# Redesigning a nanobody against an FDX-ACB domain

The target was the FDX-ACB domain of the phenylalanine–tRNA ligase beta subunit from Corynebacterium efficiens.

Target sequence: SAFPALHQDIALVVDETVPAEQVRAVVEEGAGELVETVELFDVYRSEQLGEGKKSLAFSLLFRAPDRTLTDEEANVARLAAAELAKERLGAEMR

Starting nanobody, numbered sequentially along the chain: EVQLVESGGGVVQPGGSLRLSCAASGFTISDFVMYWYRQAAGIERELIARITPSGSTDYVDSVKGRFTISRDNSENTMYLQMNSLRAEDTGLYYCAALDMGGLLDGDGMYWGQGTLVTVSS

A model of the two together, with the target as the first chain:
């Protein structure tokens, strides 16, 4: 596409036992047609998260083939991804 | 109250250097992904560098080798060292933070007000 991409990051807290690749796939599904890539770039653990929890940070790159996306359009997709991850995997966006 | 306050911007000649600072309050920066973004006139903000709680760094290609993101956890301050500045580096530079742990109420991303960098002869 000749149109620029928009970048947004998201952090999701899940149980330690949930594989990161499973979360990535659900985020990709929930983000919908505008998402081009979803990449895990960090894993965070602390006592403050609680026992058996981890926080996963993903980079989402959004692009449309026929227009320049707005920040709002990308944010709607990001929130939809978080909602699906919550439904499927118990992930919490914090 | 969460605050991110950028400083260190100014006017500099091509080839020069600047060091930007981002002083954080209301949270501990070592628990957050910390970012520098820049915005040139008429275009969307561009992520230029980030540093994770683990200390992993990432840069956009146009600044690799010239810019260095770092942090001082004891001062709760992040930095951007900018060397070999070019005219295309001109823009408003924003500090931002992503809450990895749900430590604050909100949507997870927090922004500073920006500090202006102008590279001109």
């Amino acid at each position: 596409s000749a149109f620029p991409a928009l970048h947004q990051d998201i952090a999701l807290v899940v149980d330690e036992t949930v594989p990161a690749e499973q979360v990535r796939a659900v985020v990709e599904e929930g983000a919908g047609e505008l998402v081009e890539t979803v990449e895990l770039f960090d894993v965070y653990r602390s006592e403050q998260l609680g026992e058996g929890k981890k926080s996963l940070a993903f980079s989402l790159l959004f692009r449309a083939p026929d227009r320049t996306l707005t920040d709002e359009e990308a944010n709607v997709a990001r929130l939809a991804a978080a909602e699906l991850a919550k439904e499927r995997l118990g992930a919490e966006m914090r | 109250e969460v605050q991110l306050v950028e400083s260190g911007g100014g006017v500099v000649q091509p080839g020069g250097s600047l060091r930007l600072s981002c002083a954080a309050s209301g949270f501990t920066i070592s628990d957050f992904v910390m970012y520098w973004y820049r915005q040139a006139a008429g275009i969307e903000r561009e992520l230029i560098a980030r540093i994770t709680p683990s200390g992993s760094t990432d840069y956009v290609d146009s600044v690799k080798g010239r810019f260095t993101i770092s942090r001082d956890n004891s001062e709760n301050t992040m930095y951007l060292q900018m060397n070999s500045l070019r005219a295309e580096d001109t823009g408003l530079y924003y500090c931002a933070a992503l809450d990895m742990g749900g430590l604050l109420d909100g949507d997870g991303m927090y922004w500073g007000q920006g500090t202006l960098v102008t590279v001109s002869s």

All structures, and all judgments of whether a swap strengthened, weakened or preserved binding, were computed rather than measured.

## The CDR loops facing target Asp9, Phe41 and Tyr44

Trial 1 changed binder aspartate 31 to phenylalanine, tyrosine 35 to lysine and threonine 52 to tryptophan. This form was predicted to grip the target far less tightly than the starting design. Binder Asp31 had hydrogen-bonded to target Tyr44 and binder Tyr35 to target Asp9, while binder Thr52 had rested against target Phe41 and Asp42. The variant could not be placed reliably, so the damage could not be traced to one swap.

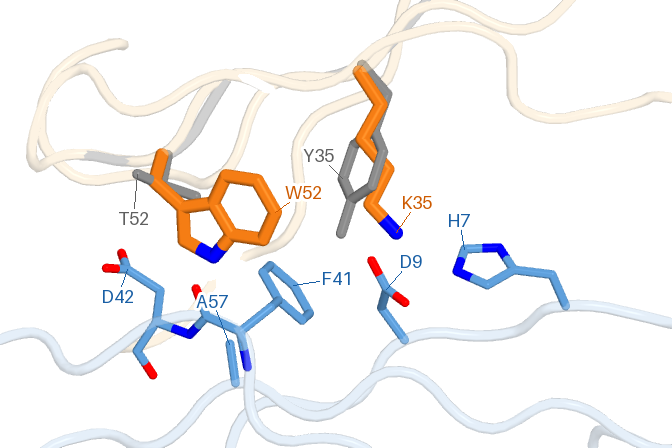
Threonine 52 to tryptophan and tyrosine 35 to lysine are overlaid on the earlier pose, with old side chains gray, new ones orange and target residues, including Asp9, Phe41 and Asp42, blue. These views use one predicted model apiece and draw its polar contacts as dashes; the text goes by what most predictions agree on, which may be fewer bonds.

Trial 2 changed binder glycine 101 to aspartate, in CDR3. Here the swap kept predicted binding steady. The glycine had only grazed target Tyr44, Leu49 and Arg94, whereas the aspartate lay against target Tyr44 and Gln48 and hydrogen-bonded to target Ser46. The cost of stripping water from a carboxylate may have cancelled those gains, and the swap was not kept.

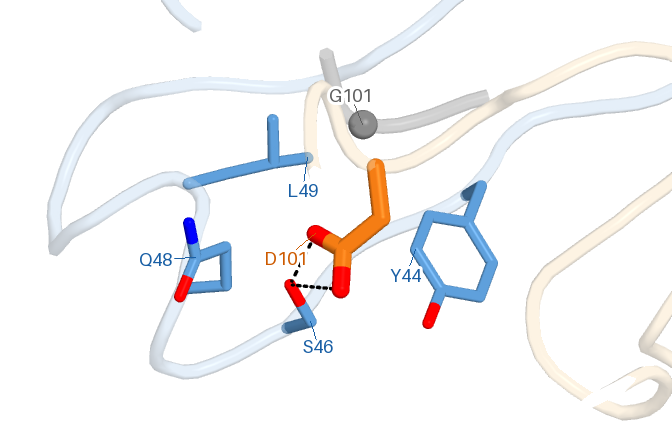
Glycine 101 to aspartate is shown with target Tyr44, Ser46, Gln48 and Leu49.

Trial 3 changed binder arginine 50 to alanine, glycine 101 to tyrosine and aspartate 107 to lysine. With these swaps, computed binding came out much weaker than for the best design so far. Alanine could not reproduce binder Arg50's salt bridge to target Asp9 or its hydrogen bond to target Ser59. That was a plausible cause, though no dependable structure emerged to check it.

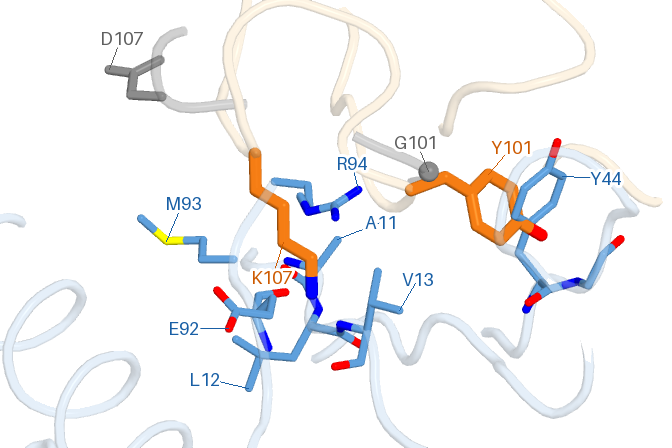
Glycine 101 to tyrosine and aspartate 107 to lysine are overlaid on the earlier pose near target Ala11, Tyr44 and Arg94.

Trial 4 changed binder aspartate 31 to arginine, threonine 52 to phenylalanine and methionine 100 to leucine. The modelled complex was likely looser than with the best design so far. Binder Arg31 hydrogen-bonded to target Gln48 in place of Tyr44, and binder Phe52 kept target Phe41 but lost Asp42. Binder Leu100 retained the backbone hydrogen bond to target Ser55 and the contact with Tyr44, but lacked methionine's packing against target Ser55 and Ala57. New framework bonds to target His7 and Asp71 apparently did not make up for the thinner packing.

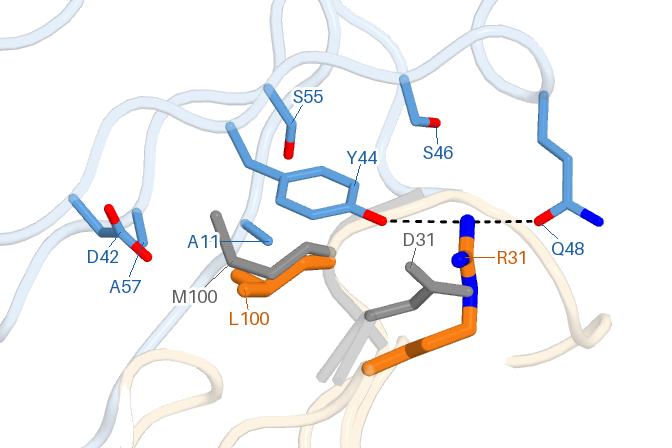
Methionine 100 to leucine and aspartate 31 to arginine appear with target Tyr44, Gln48, Ser55 and Ala57.

Trial 5 changed binder aspartate 31 to arginine, tyrosine 35 to phenylalanine and leucine 98 to asparagine. The combination seemed to hurt predicted binding badly. It removed the hydroxyl from binder Tyr35, a hydrogen-bond partner of target Asp9, and put a polar amide where binder Leu98 had covered target Asp9, Ile10 and Ala11. The new contacts were too uncertain to read.

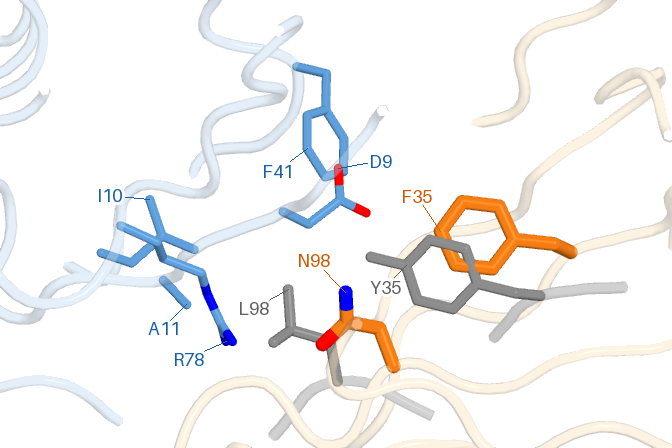
Leucine 98 to asparagine and tyrosine 35 to phenylalanine are shown with target Asp9, Ile10, Ala11 and Phe41.

Trial 6 changed binder tyrosine 35 to arginine, arginine 50 to proline and threonine 52 to lysine. Predicted affinity afterwards was sharply reduced. Both original hydrogen-bonding or salt-bridging partners of target Asp9 were gone, and no credible arrangement was found. Positive charge nearby was apparently not enough, and proline may also have distorted the binder's strand.

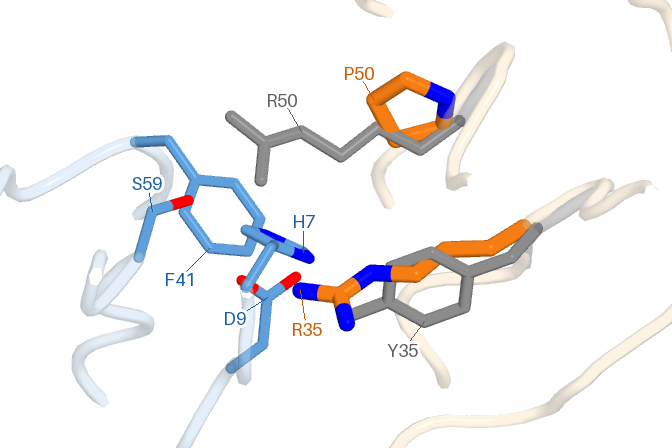
Tyrosine 35 to arginine and arginine 50 to proline are overlaid on the earlier pose beside target His7, Asp9, Phe41 and Ser59.

Trial 7 changed binder aspartate 31 to tyrosine, valine 33 to tryptophan and tyrosine 35 to isoleucine, all in CDR1. This form was expected to hold the target far less tightly. Tryptophan may have been too large for the spot where binder Val33 met target Phe41, and isoleucine had no side-chain donor for target Asp9. The variant's position remained unresolved.

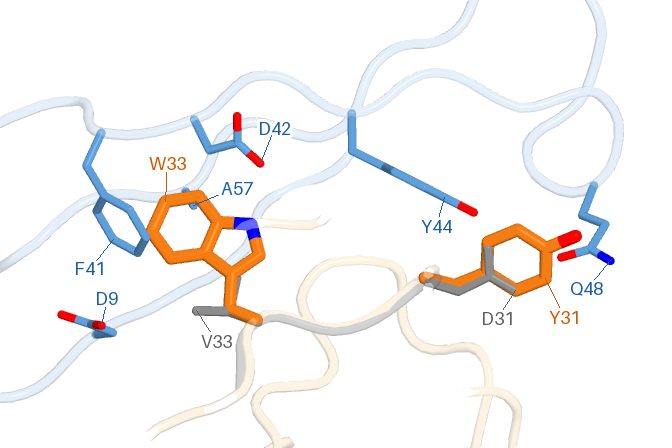
Valine 33 to tryptophan and aspartate 31 to tyrosine are overlaid on the earlier pose near target Phe41, Asp42 and Tyr44.

Trial 8 changed binder valine 33 to leucine, arginine 50 to tryptophan and threonine 52 to tyrosine. Here the swaps greatly lowered computed binding. All three original side chains had touched target Phe41. Crowding around that ring and losing the salt bridge to target Asp9 were reasonable suspects, but no trustworthy complex was obtained.

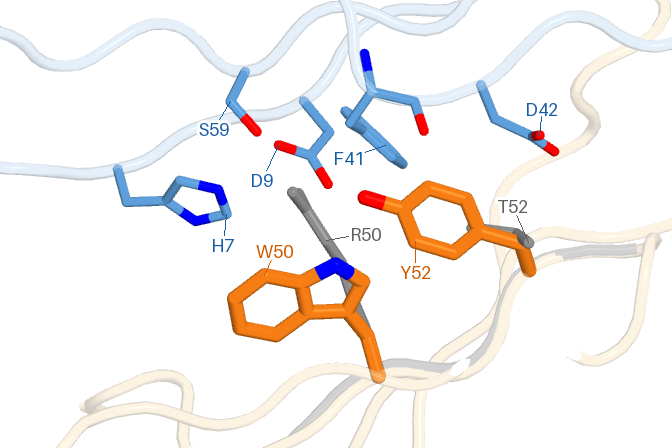
Threonine 52 to tyrosine and arginine 50 to tryptophan are overlaid on the earlier pose with target Asp9, Phe41, Asp42 and Ser59.

## CDR3 and its neighbouring loops

Trial 9 changed binder threonine 52 to tyrosine, leucine 103 to alanine and glycine 108 to serine. With these swaps, predicted binding came out far weaker than for the best design so far, still the starting one. Binder Tyr52 touched target Phe41 but not Asp42, binder Ala103 gave up most of leucine's contact with target Gln48, and binder Ser108 stayed peripheral. Binder Pro53 also came off target Tyr44. These losses seemingly outweighed gains elsewhere, including a salt bridge from binder Arg45 to target Asp71.

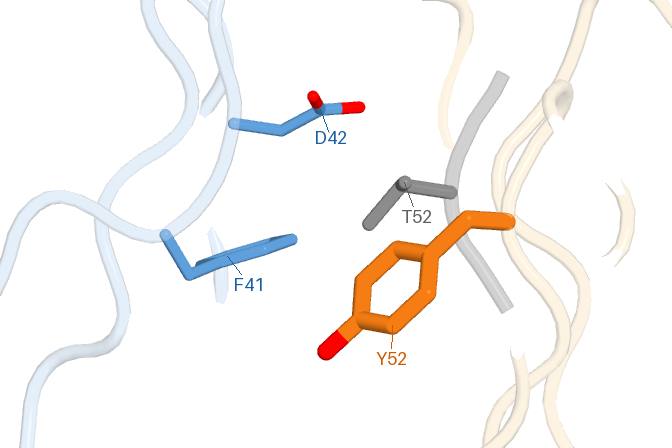
Threonine 52 to tyrosine is shown beside target Phe41 and Asp42.

Trial 10 changed binder aspartate 107 to serine. The modelled complex was likely no tighter or looser than before. The aspartate had only brushed target Arg78 and the serine made no lasting contact, suggesting that the position contributed little. The swap was not kept.

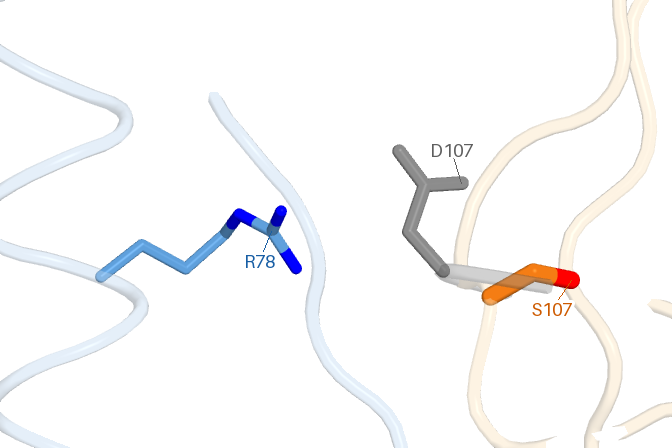
Aspartate 107 to serine appears with target Arg78.

Trial 11 changed binder arginine 50 to isoleucine, threonine 52 to histidine and methionine 100 to tryptophan. In the prediction, these swaps seemed to hurt severely. The salt bridge to target Asp9 was again removed, and a rigid indole may not have fitted where flexible methionine had lain among target Tyr44, Ser55 and Ala57. Without a reliable placement, neither idea could be checked.

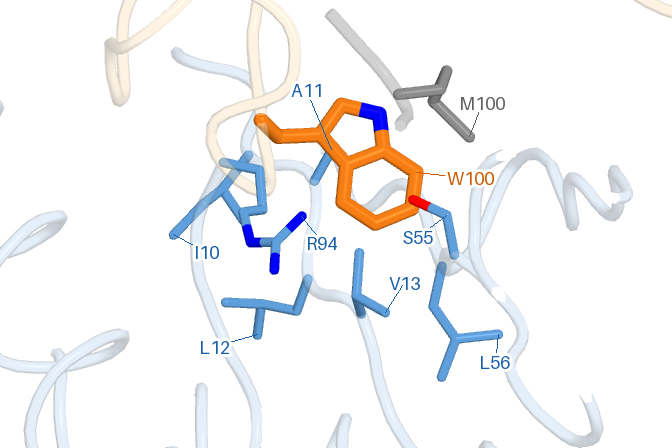
Methionine 100 to tryptophan is overlaid on the earlier pose near target Ala11, Ser55, Leu56 and Arg94.

Trial 12 changed binder leucine 98 to valine. Expected affinity after this swap was reduced. Leucine had reached target Asp9, Ile10 and Ala11, but valine only skimmed Ala11. The shorter side chain probably left this strand poorly covered, even though binder Met100 gained a contact with target Asp42.

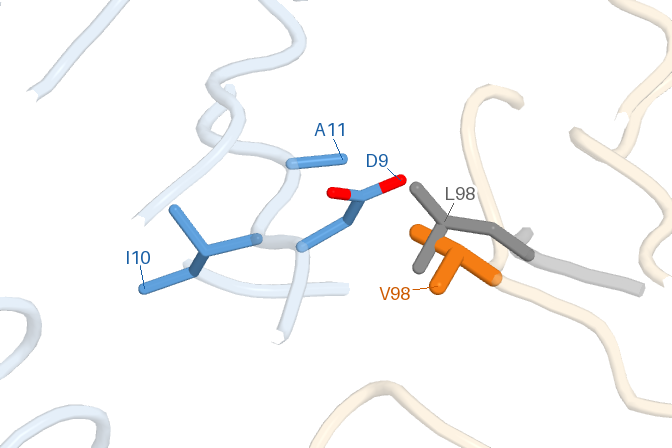
Leucine 98 to valine is shown with target Asp9, Ile10 and Ala11.

Trial 13 changed binder tyrosine 35 to arginine, threonine 52 to serine and glycine 101 to asparagine. This form was predicted to grip much less tightly. Like every other variant lacking binder Tyr35, it had no well-defined position on the target. That pattern pointed to the tyrosine's bond with target Asp9, although the residue was never swapped alone.

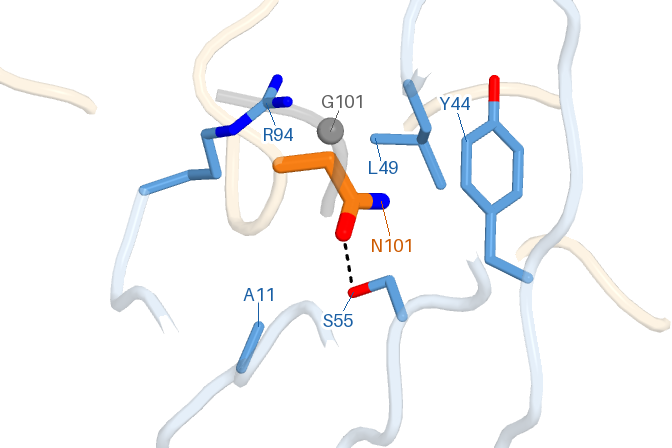
Glycine 101 to asparagine appears with target Tyr44, Leu49, Ser55 and Arg94.

Trial 14 changed binder aspartate 105 to proline. Here the swap left computed binding about level. Neither residue made steady contact with the target, and a salt bridge from binder Arg45 to target Asp71 appeared without evident benefit. The starting design remained the best design so far.

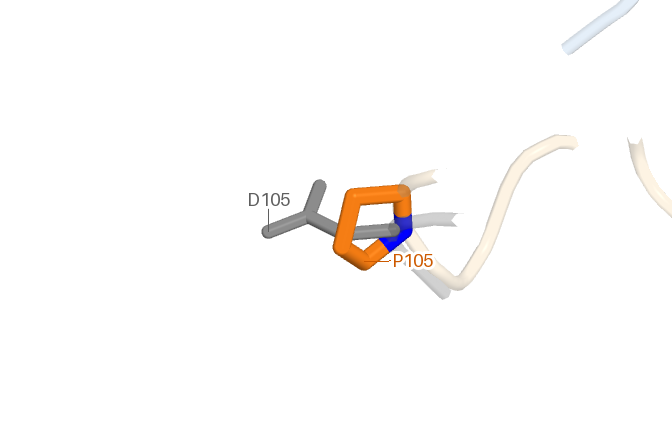
Aspartate 105 to proline is shown with no target residue close enough to draw.

## CDR2 beside target Asp42

Trial 15 changed binder proline 53 to threonine. With this swap, predicted binding came out stronger than for the best design so far. Proline had leaned on target Tyr44. Threonine kept that contact, settled against target Asp42 and hydrogen-bonded to it through both backbone and side chain, while binder Met100 also reached this aspartate. Proline has neither a backbone NH nor a hydroxyl, so supplying donors beside a carboxylate probably explained the gain. The swap was carried forward.

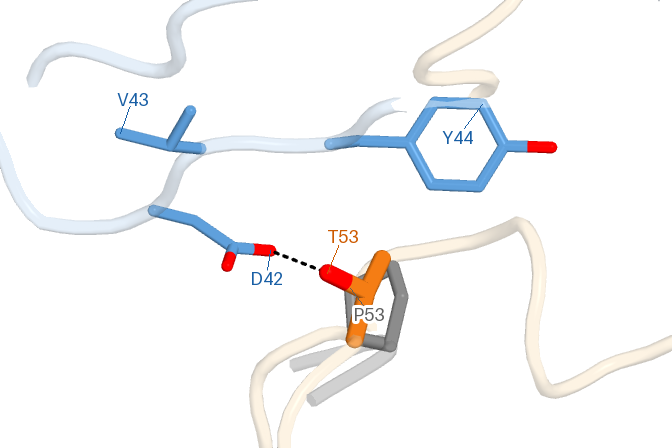
Proline 53 to threonine is shown with target Asp42, Val43 and Tyr44.

Trial 16, built on the Thr53 design, changed binder threonine 52 to tyrosine, serine 54 to asparagine and aspartate 107 to proline. The modelled complex was likely looser than with that design. Binder residue 52 still touched target Phe41 and Asp42, binder residue 54 only grazed that aspartate before and after, and binder Pro107 lost a faint contact with target Arg94. These small differences did not explain the decline, and the swaps were dropped.

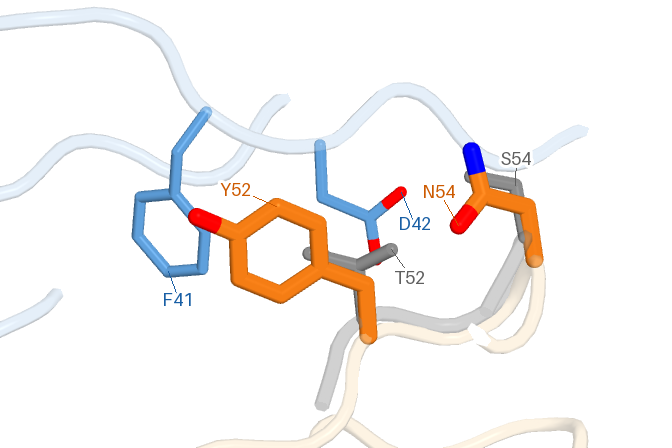
Threonine 52 to tyrosine and serine 54 to asparagine appear beside target Phe41 and Asp42.

Trial 17 changed binder threonine 52 to serine, aspartate 58 to phenylalanine and leucine 98 to arginine. Together the swaps seemed to help predicted binding. Binder Ser52 kept the contacts with target Phe41 and Asp42, and binder Phe58 lay against target His7, where the aspartate had made no stable contact. Binder Leu98 had by then been resting only on target Ala11. Arginine instead reached target Asp9, a plausible charge match, though it formed no salt bridge and sat near the positive target Arg78. Binder Met100 gained target Ala11, while binder Arg50 lost its hydrogen bond to target Ser59. All three swaps were carried forward, with their separate shares unresolved by this trial.

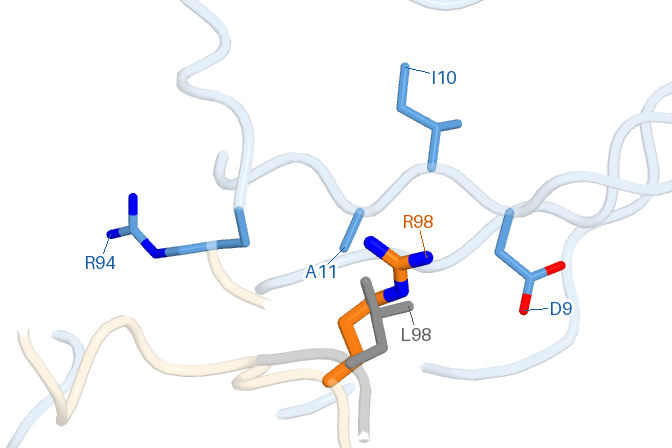
Leucine 98 to arginine is shown with target Asp9, Ile10, Ala11 and Arg94.

Trial 18 changed binder serine 52 to threonine, restoring the original residue. Predicted affinity after the swap was reduced. Both side chains touched target Phe41 and Asp42, but binder Met100 lost target Ala11. Threonine's extra methyl may have shifted how the binder sat, although the local contacts did not show how. Serine was therefore favored in this background and was retained.

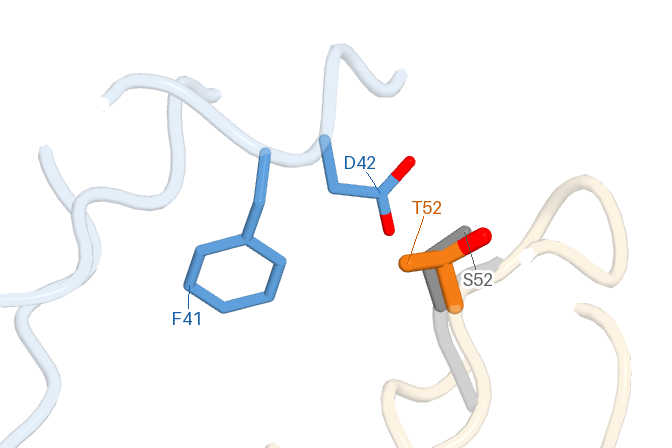
Serine 52 to threonine appears beside target Phe41 and Asp42.

## The whole interface

The best design overall came from trial 17 and was predicted to bind far better than the start. It carried threonine 52 to serine, proline 53 to threonine, aspartate 58 to phenylalanine and leucine 98 to arginine.

Final sequence: EVQLVESGGGVVQPGGSLRLSCAASGFTISDFVMYWYRQAAGIERELIARISTSGSTFYVDSVKGRFTISRDNSENTMYLQMNSLRAEDTGLYYCAARDMGGLLDGDGMYWGQGTLVTVSS

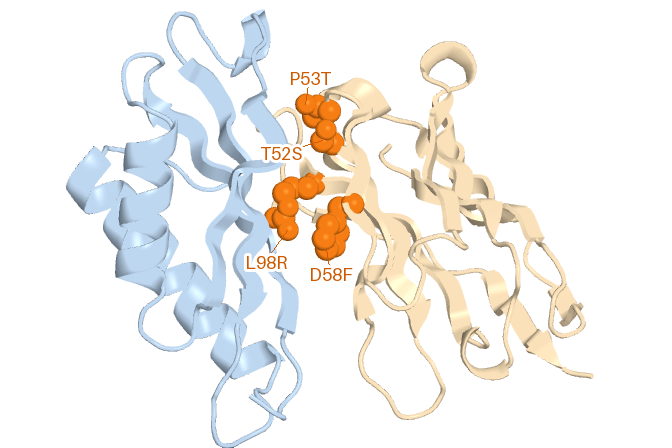
The final complex is shown with the target pale blue, the binder pale orange and the side chains that differ from the start as orange spheres.

The predictions favored a binder that gave polar partners to two target aspartates: binder Tyr35 and Arg50 for target Asp9, and binder Thr53 for target Asp42. The evidence for Thr53 came from a single swap, whereas that for Tyr35 and Arg50 came only from combinations. Around these bonds, the favored design placed the small binder Val33 and Ser52 against target Phe41, binder Asp31 against target Tyr44 and binder Leu103 against target Gln48. The flexible binder Met100 spread across target Ala11, Asp42, Tyr44, Ser55 and Ala57. Binder position 98 appeared to need enough length to reach the target's Asp9 strand, though arginine there and an aromatic ring at binder position 58 were supported only as part of a group.

The predictions disfavored shortening binder residue 98 to valine, and every combination that replaced binder Asp31, Tyr35, Arg50 or Met100 or put a bulky side chain at binder position 52. Single swaps at the peripheral binder positions 101, 105 and 107 brought no predicted gain, even when they added contacts.